The target is a PH domain-containing protein from Mycobacterium.

Target sequence: MDIDSTAVACTLAATERKSRLAWINELNAAVLRDHRRDGSRIELAYDPSAASRVRELVDREKECCPFLNFTIREEDEACILVIEAPGDTGTAADELLAAYVDRGPTGGP

Starting minibinder: NARRRRRNNPRYRRLKRRVLRILRSMLYELRRAARRNPSSRKIRIYIEIMFLIIRAVREDKLSLRLMRRQLAKQREMFREVMA

Modelled complex:
């Protein structure tokens, strides 16, 4: 049985991957206000009170995905996290960046 | 800065050379696998990720500890992808 392309993009064992996604999803549900994707770059706008948790997210994510670029900008109205997959990584960028805006339950009406 | 300290550390340079040699060998095998299985999305994606990892190592973005951890993780992922 071939491993899923999403699993390859995350580069983590199945158990570690599940825990990671749950933690990101819980953080985002609590404090993520908005996100925008531009190619292989994504901008996440968090509640400014979330700065320490966003820094922790980046610390954890650098362990598993040190090939991604993480930048935190703390502004008066938001804590902005920019994540970028450098180079020509179009297909992989879709898979790599999806985890950071993981969808909860179906969000339609 | 941390990158300059890394470049000037002989232990770091030795590990970096070894890690790059291993990762580049794995990339070569992944490209061969892609030619045998041209429809495999997982192999195509892993090749793209391996380019990113090799670039990060070349640019001294990883500490000694992270290079060791990444190499171990990539060896495990490689075995799973090639299985």
């Amino acid at each position: 049985m071939d491993i899923d392309s999403t699993a390859v993009a995350c580069t983590l064992a199945a158990t570690e991957r599940k825990s990671r996604l749950a933690w990101i999803n819980e953080l985002n549900a609590a404090v993520l206000r908005d996100h925008r994707r531009d190619g292989s770059r994504i901008e996440l706008a968090y509640d400014p009170s979330a700065a320490s948790r966003v820094r922790e997210l980046v610390d954890r994510e650098k362990e598993c995905c040190p090939f991604l670029n993480f930048t935190i900008r703390e502004e008066d109205e938001a804590c902005i996290l920019v994540i970028e997959a450098p180079g020509d990584t179009g297909t992989a960028a879709d898979e790599l960046l999806a985890a950071y805006v993981d969808r909860g339950p179906t969000g339609g009406p | 800065n941390a990158r300059r300290r890394r470049r000037n550390n002989p232990r770091y340079r030795r590990l970096k050379r070894r890690v790059l040699r291993i990762l580049r060998s794995m990339l070569y095998e992944l490209r061969r696998a892609a030619r045998r299985n041209p429809s495999s999305r997982k192999i195509r994606i892993y090749i793209e990720i391996m380019f990113l990892i090799i670039r990060a190592v070349r640019e001294d973005k990883l500490s000694l500890r992270l290079m060791r951890r990444q190499l171990a993780k990539q060896r495990e992922m490689f075995r799973e992808v090639m299985a």

All structures and changes in binding described here are computed predictions, not measurements.

## Round 1: M77R

Binder M77, in helix 4, rests against target I3, V8 and T11. With M77R, computed binding goes down. The arginine gives up that packing and sits near target R17, so lost nonpolar contact and repulsion between positive charges probably both contribute. The starting design remains the baseline.

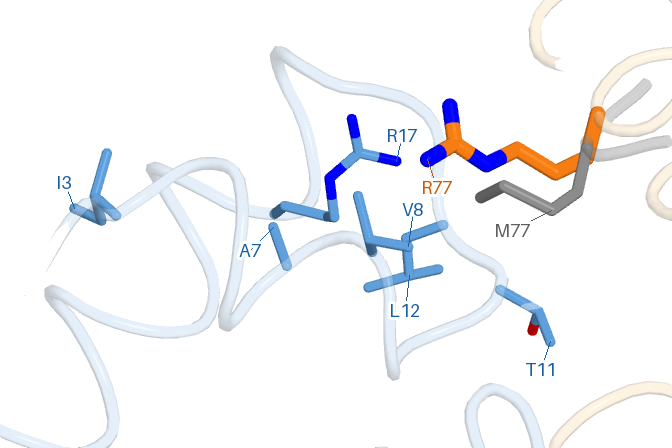
M77R, with the old side chain in gray, the new one in orange, and target residues including I3, V8, T11 and R17 in blue. In every panel, a dashed line is a polar contact in that particular model; a bond that most other predictions lack is treated as absent in the text.

## Round 2: L66F and M77L

Both changes lie in helix 4, where L66 touches target E63 and M77 meets target I3, V8 and T11. The pair scores below the baseline. F66 keeps the E63 contact, but L77 reaches only V8 and T11, and binder K61 loses its hydrogen bond to target N69. Leucine's shorter reach may matter, although the two changes cannot be separated.

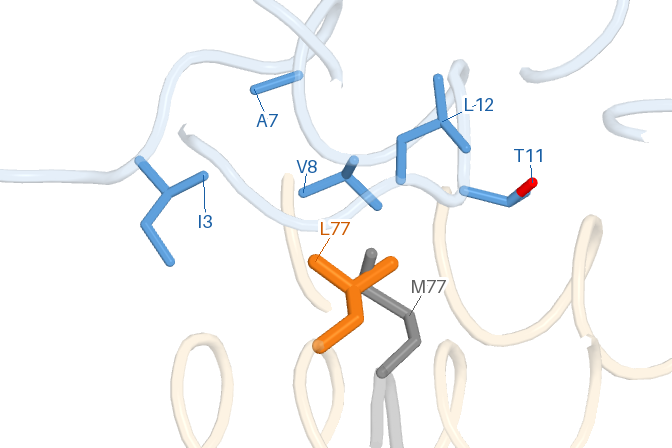
M77L beside target I3, V8 and T11.

## Round 3: I49L

Binder I49, in helix 3, nestles among target V8, A9, F67, A92 and L96. I49L is predicted to be harmful. Leucine touches target S5, V8 and A92 but leaves A9, F67 and L96, while binder E48 stops packing against A92. Moving the side chain's branch point apparently spoils the fit to this hydrophobic patch.

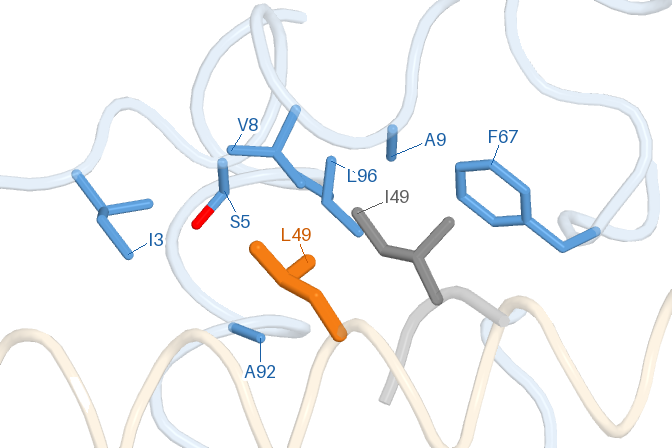
I49L among target S5, V8, A9, F67, A92 and L96.

## Round 4: K42F and I53N

These helix 3 changes replace K42, which grazes target I3, and I53, which lies against target F67. Computed binding falls. The binder shifts on the target, with F42 just brushing target V8 and N53 still against F67. A polar amide may suit that ring less well than isoleucine does, but neither change is tested alone.

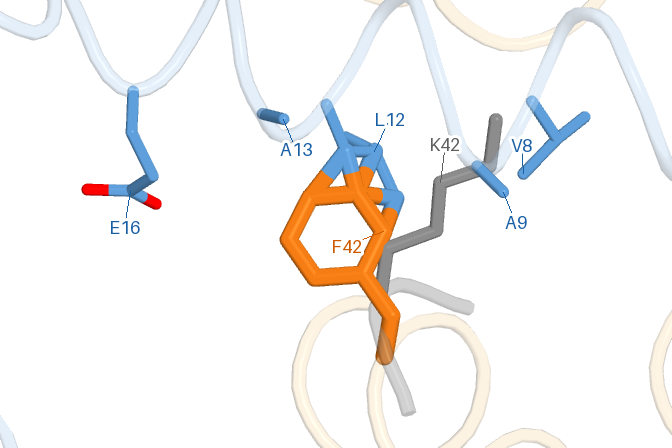
K42F near target V8, A9 and L12, with the old binder laid onto the new pose.

## Round 5: K61R and E80N

Binder K61, in the loop between helices 3 and 4, hydrogen-bonds to target N69, while E80 in helix 4 has no lasting target contact. Together, K61R and E80N score below the baseline. R61 keeps the hydrogen bond and N80 finds no steady partner, so the contacts do not explain the drop.

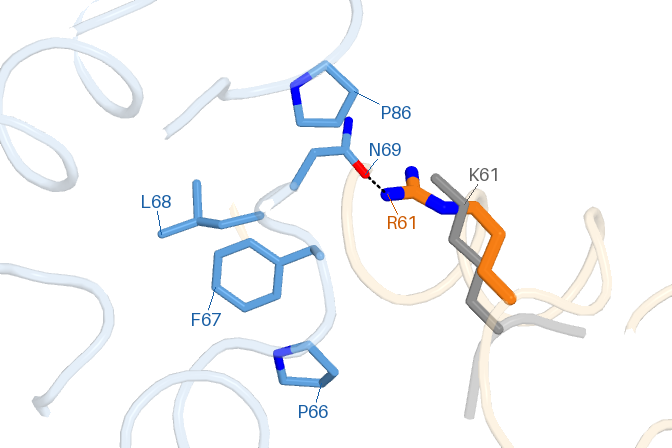
K61R beside target P66, F67 and N69.

## Round 6: L66R

L66R puts a positive charge in place of the helix 4 leucine that leans on target E63. The change is predicted to be harmful. R66 forms a salt bridge with E63 and binder K73 gains contact with target L12, but binder K61 loses its bond to target N69. The new ion pair seemingly fails to make up for leucine's nonpolar packing.

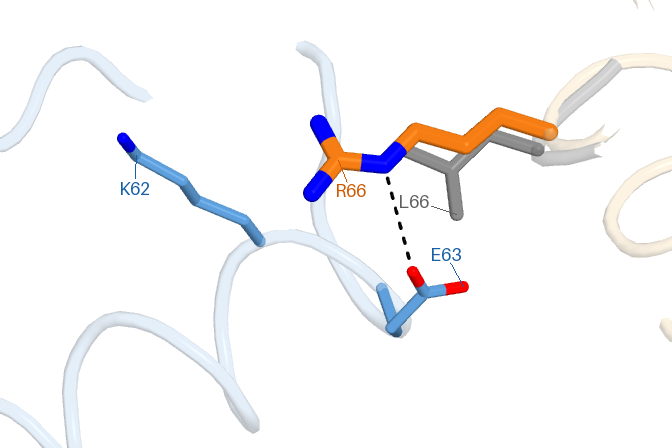
L66R next to target K62 and E63.

## Round 7: E48K

Binder E48, in helix 3, touches target A92 and hydrogen-bonds to its backbone. E48K scores about level with the baseline and is not kept. The lysine bonds to the backbone of target D88 and lies against target T89 and A92. Elsewhere, binder K73 gains target L12 and binder K61 loses target N69. Either charge seems acceptable, perhaps because both side chains find a backbone partner.

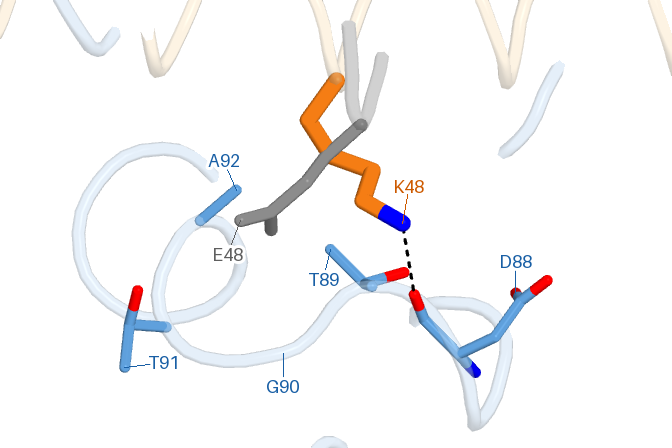
E48K alongside target D88, T89 and A92.

## Round 8: L52M

In helix 3, binder L52 contacts target F67 and T89. With L52M, computed binding goes up, and this design becomes the baseline. Methionine keeps F67 and trades T89 for target P86 and L96. Its flexible, unbranched chain probably reaches farther into this nonpolar pocket.

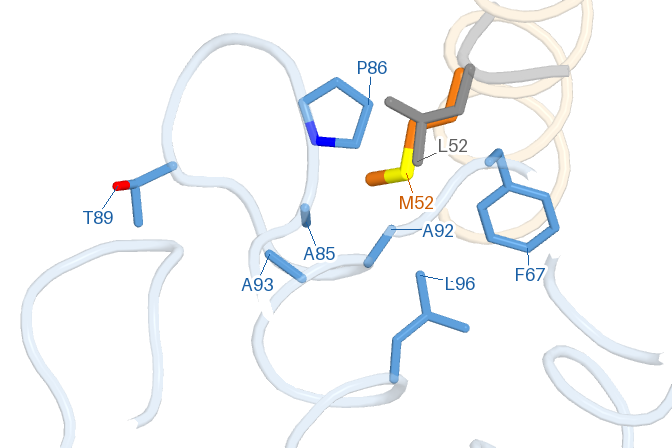
L52M among target F67, P86, T89 and L96.

## Round 9: K73N

Binder K73, in helix 4, lies along target T11. K73N scores below the baseline. Asparagine only skims target C10, T11 and E63, and hydrogen bonds disappear from binder K61 to target N69 and from binder Q70 to the backbone of target C64. The shorter side chain probably cannot replace the packing of lysine's long aliphatic stem.

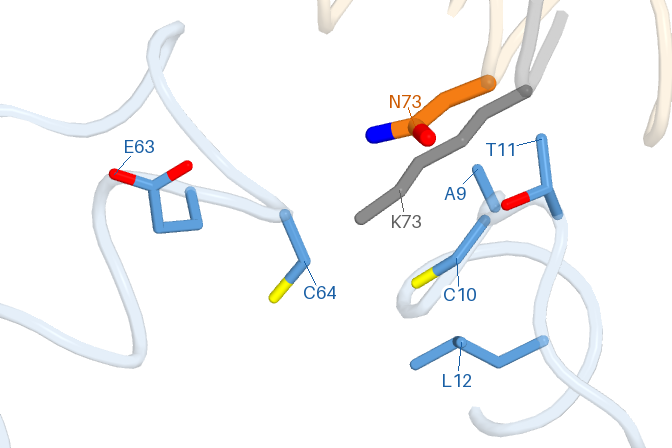
K73N near target C10, T11 and E63.

## Round 10: L66A

L66A trims the helix 4 leucine, which in this baseline touches both target E63 and P66. Computed binding goes down sharply. Alanine makes no consistent contact, binder R65 loses its salt bridge to E63, and binder Q70 loses its bond to the target C64 backbone. Leucine's bulk likely fills space here and helps seat the polar residues around it.

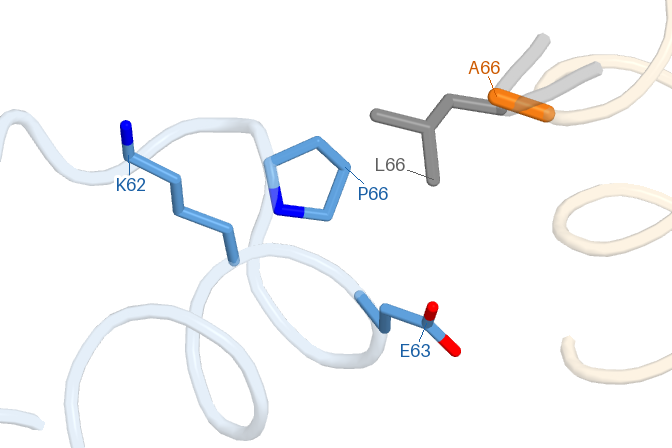
L66A facing target K62, E63 and P66.

## Round 11: Y46F

Y46F removes the hydroxyl from a helix 3 tyrosine that now makes only glancing contact with target V8. It is predicted to be helpful and joins L52M in the baseline. F46 settles against target C10, binder I45 gains target T6 and A7, and binder E48 gains target G90, although binder M77 loses V8. A wholly nonpolar ring may be easier to bury against the target's N-terminal segment.

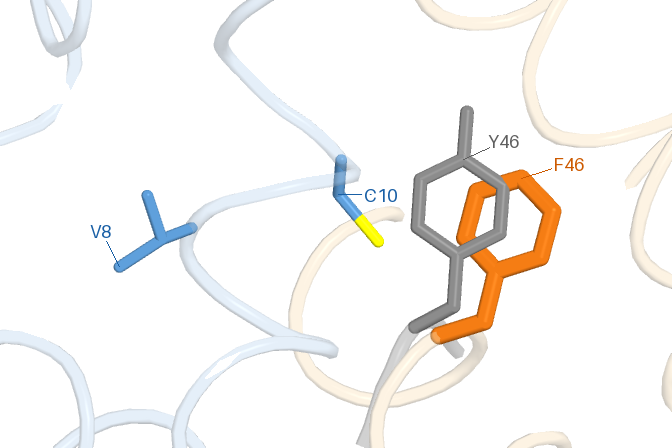
Y46F beside target V8 and C10.

## Round 12: K73N

K73N is now made in the design carrying F46, where the helix 4 lysine still rests on target T11. The variant scores below the baseline. N73 hardly reaches target T11 and L12. Along helix 3, binder I45 trades target T6 and A7 for E95, binder I49 trades target A7 for A9, and F46 gains target V8. The same result in two backgrounds supports the inference that position 73 needs length.

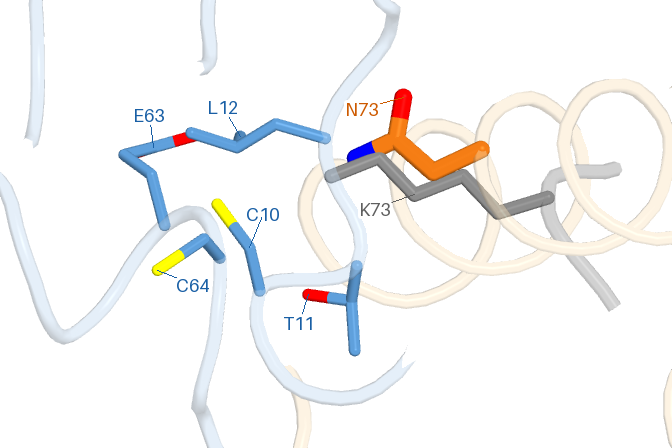
K73N near target T11 and L12.

## Round 13: M77N

Binder M77, in helix 4, now sits against target A9 and C10. M77N lowers computed binding. Asparagine hydrogen-bonds to the backbone of target V8, while helix 3 contacts move from target T6 and A7 toward S5 and V8. As with arginine, a polar group seems a poor substitute for methionine's long nonpolar chain.

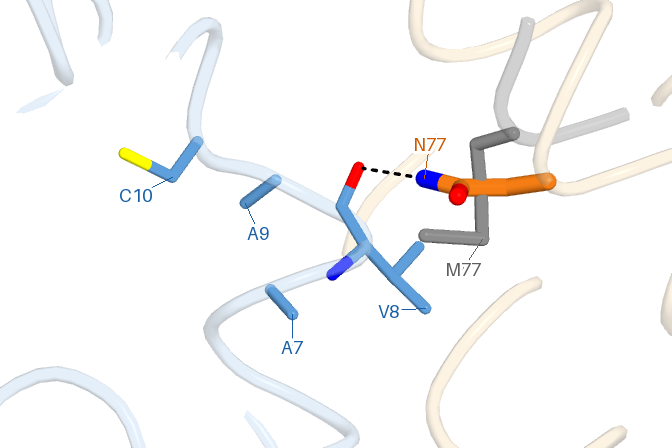
M77N beside target A7, V8, A9 and C10.

## Round 14: E59Q

E59Q neutralizes a helix 3 glutamate with no stable partner on the target. It is predicted to be harmless but brings no gain, so the baseline stands. Q59 also stays clear of the target, which probably explains the tolerance. Elsewhere, binder M52 gains target A85, binder R69 loses a salt bridge to target E16, and binder M77 loses target A9.

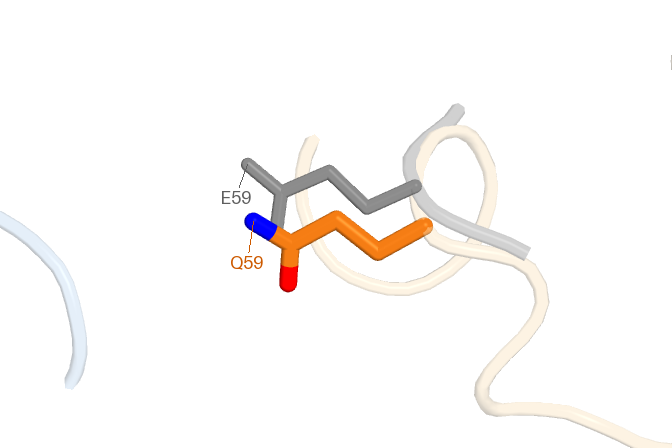
E59Q, with no target residue close enough to be drawn.

## Round 15: A56G and L62Y

Binder A56, in helix 3, touches target F67, and L62, in the following loop, touches target P66. A56G and L62Y together score above the baseline, and both are carried forward. G56 scarcely meets F67, while Y62 keeps the P66 contact. Farther away, binder R41 and K42 engage target I3, binder I45 moves from target T6 and A7 to S5, and binder I49 loses A7. Aromatic rings often pack well against proline, and glycine may make room near F67, but neither change can be credited individually.

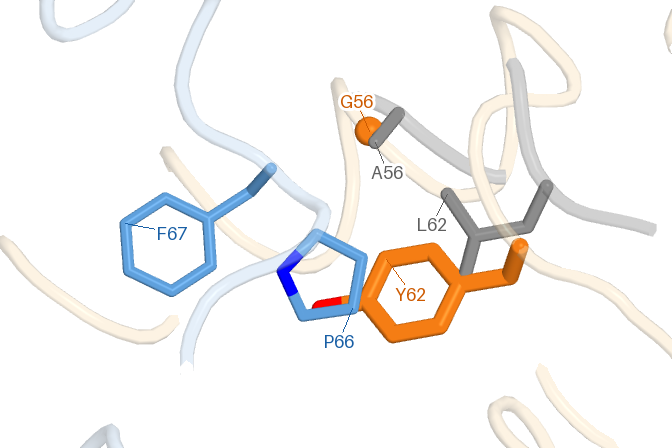
L62Y and A56G beside target P66 and F67.

## Round 16: E48P and L66V

Binder E48, in helix 3, hydrogen-bonds to the backbone of target T91 and A92 and leans on A92, while L66, in helix 4, contacts target E63 and P66. With E48P and L66V, the design scores far below the baseline. P48 keeps only the A92 packing, and V66 reaches only P66. The binder shifts: its Q70 gains P66, but its R41 and K42 lose target I3 and its R44 loses target T91. Proline cannot make glutamate's hydrogen bonds and may distort the helix, and valine may be too small, but their separate effects are unknown.

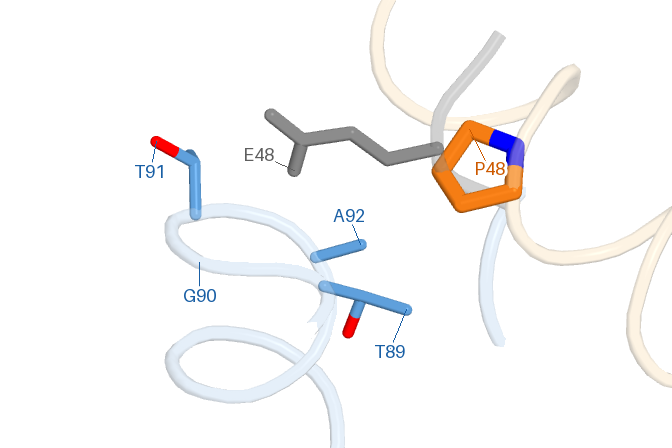
E48P next to target T89, G90, T91 and A92.

## Round 17: M52R

Binder M52, in helix 3, is surrounded by target F67, P86, A92, A93 and L96. M52R is predicted to be very harmful. The variant cannot be placed reliably on the target, so its contacts are unknown. A likely cause is the cost of burying a charged group in a nonpolar pocket.

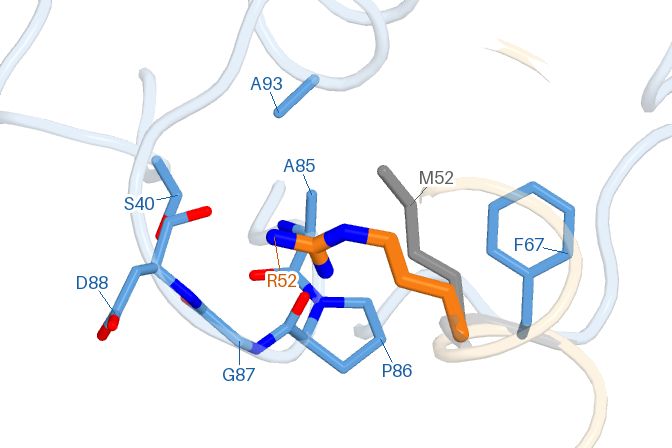
M52R near target F67, P86 and A93, with the variant laid onto the earlier design's pose.

## The final design and what the predictions favor

The best design comes from round 15 and carries Y46F, L52M, A56G and L62Y. It scores far above the starting design, and its interface is predicted with confidence.

Final sequence: NARRRRRNNPRYRRLKRRVLRILRSMLYELRRAARRNPSSRKIRIFIEIMFMIIRGVREDKYSLRLMRRQLAKQREMFREVMA

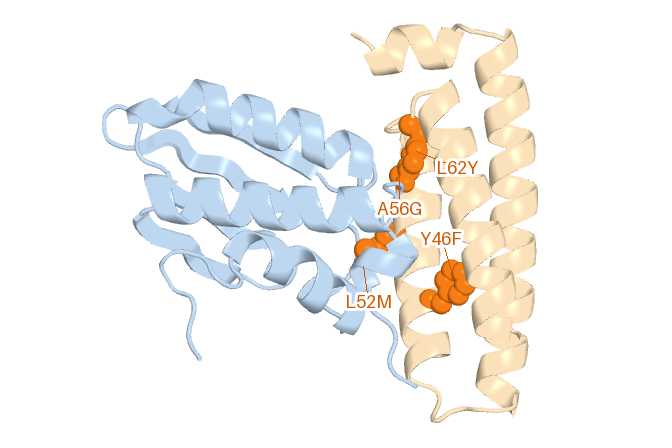
The final complex, with the target in pale blue, the binder in pale orange, and side chains that differ from the start as orange spheres.

The predictions favor a closely fitted nonpolar face on binder helix 3. This means flexible methionine at 52 for the pocket around target F67, P86 and L96, isoleucine at 49 between target V8 and A92, and phenylalanine at 46 beside V8. Binder I53 covers target F67, and the G56 and Y62 combination is favored next to target F67 and P66. On helix 4, the preferred residues are leucine at 66 against target E63 and P66, a long lysine at 73, and methionine at 77 against target V8.

Polar contacts border this core, though most are not tested individually. Binder R41 pairs with target E95, binder R65 and R69 pair with target E63, binder K61 bonds to target N69, and binder E48 bonds to the target backbone at T91 and A92.

The predictions tolerate lysine at binder position 48 and glutamine at 59. They disfavor arginine at 52, 66 or 77, asparagine at 73 or 77, alanine at 66, and even leucine at 49. Proline at 48 combined with valine at 66 is also best avoided. At positions 66 and 77, they favor keeping nonpolar packing over trading it for a salt bridge or hydrogen bond.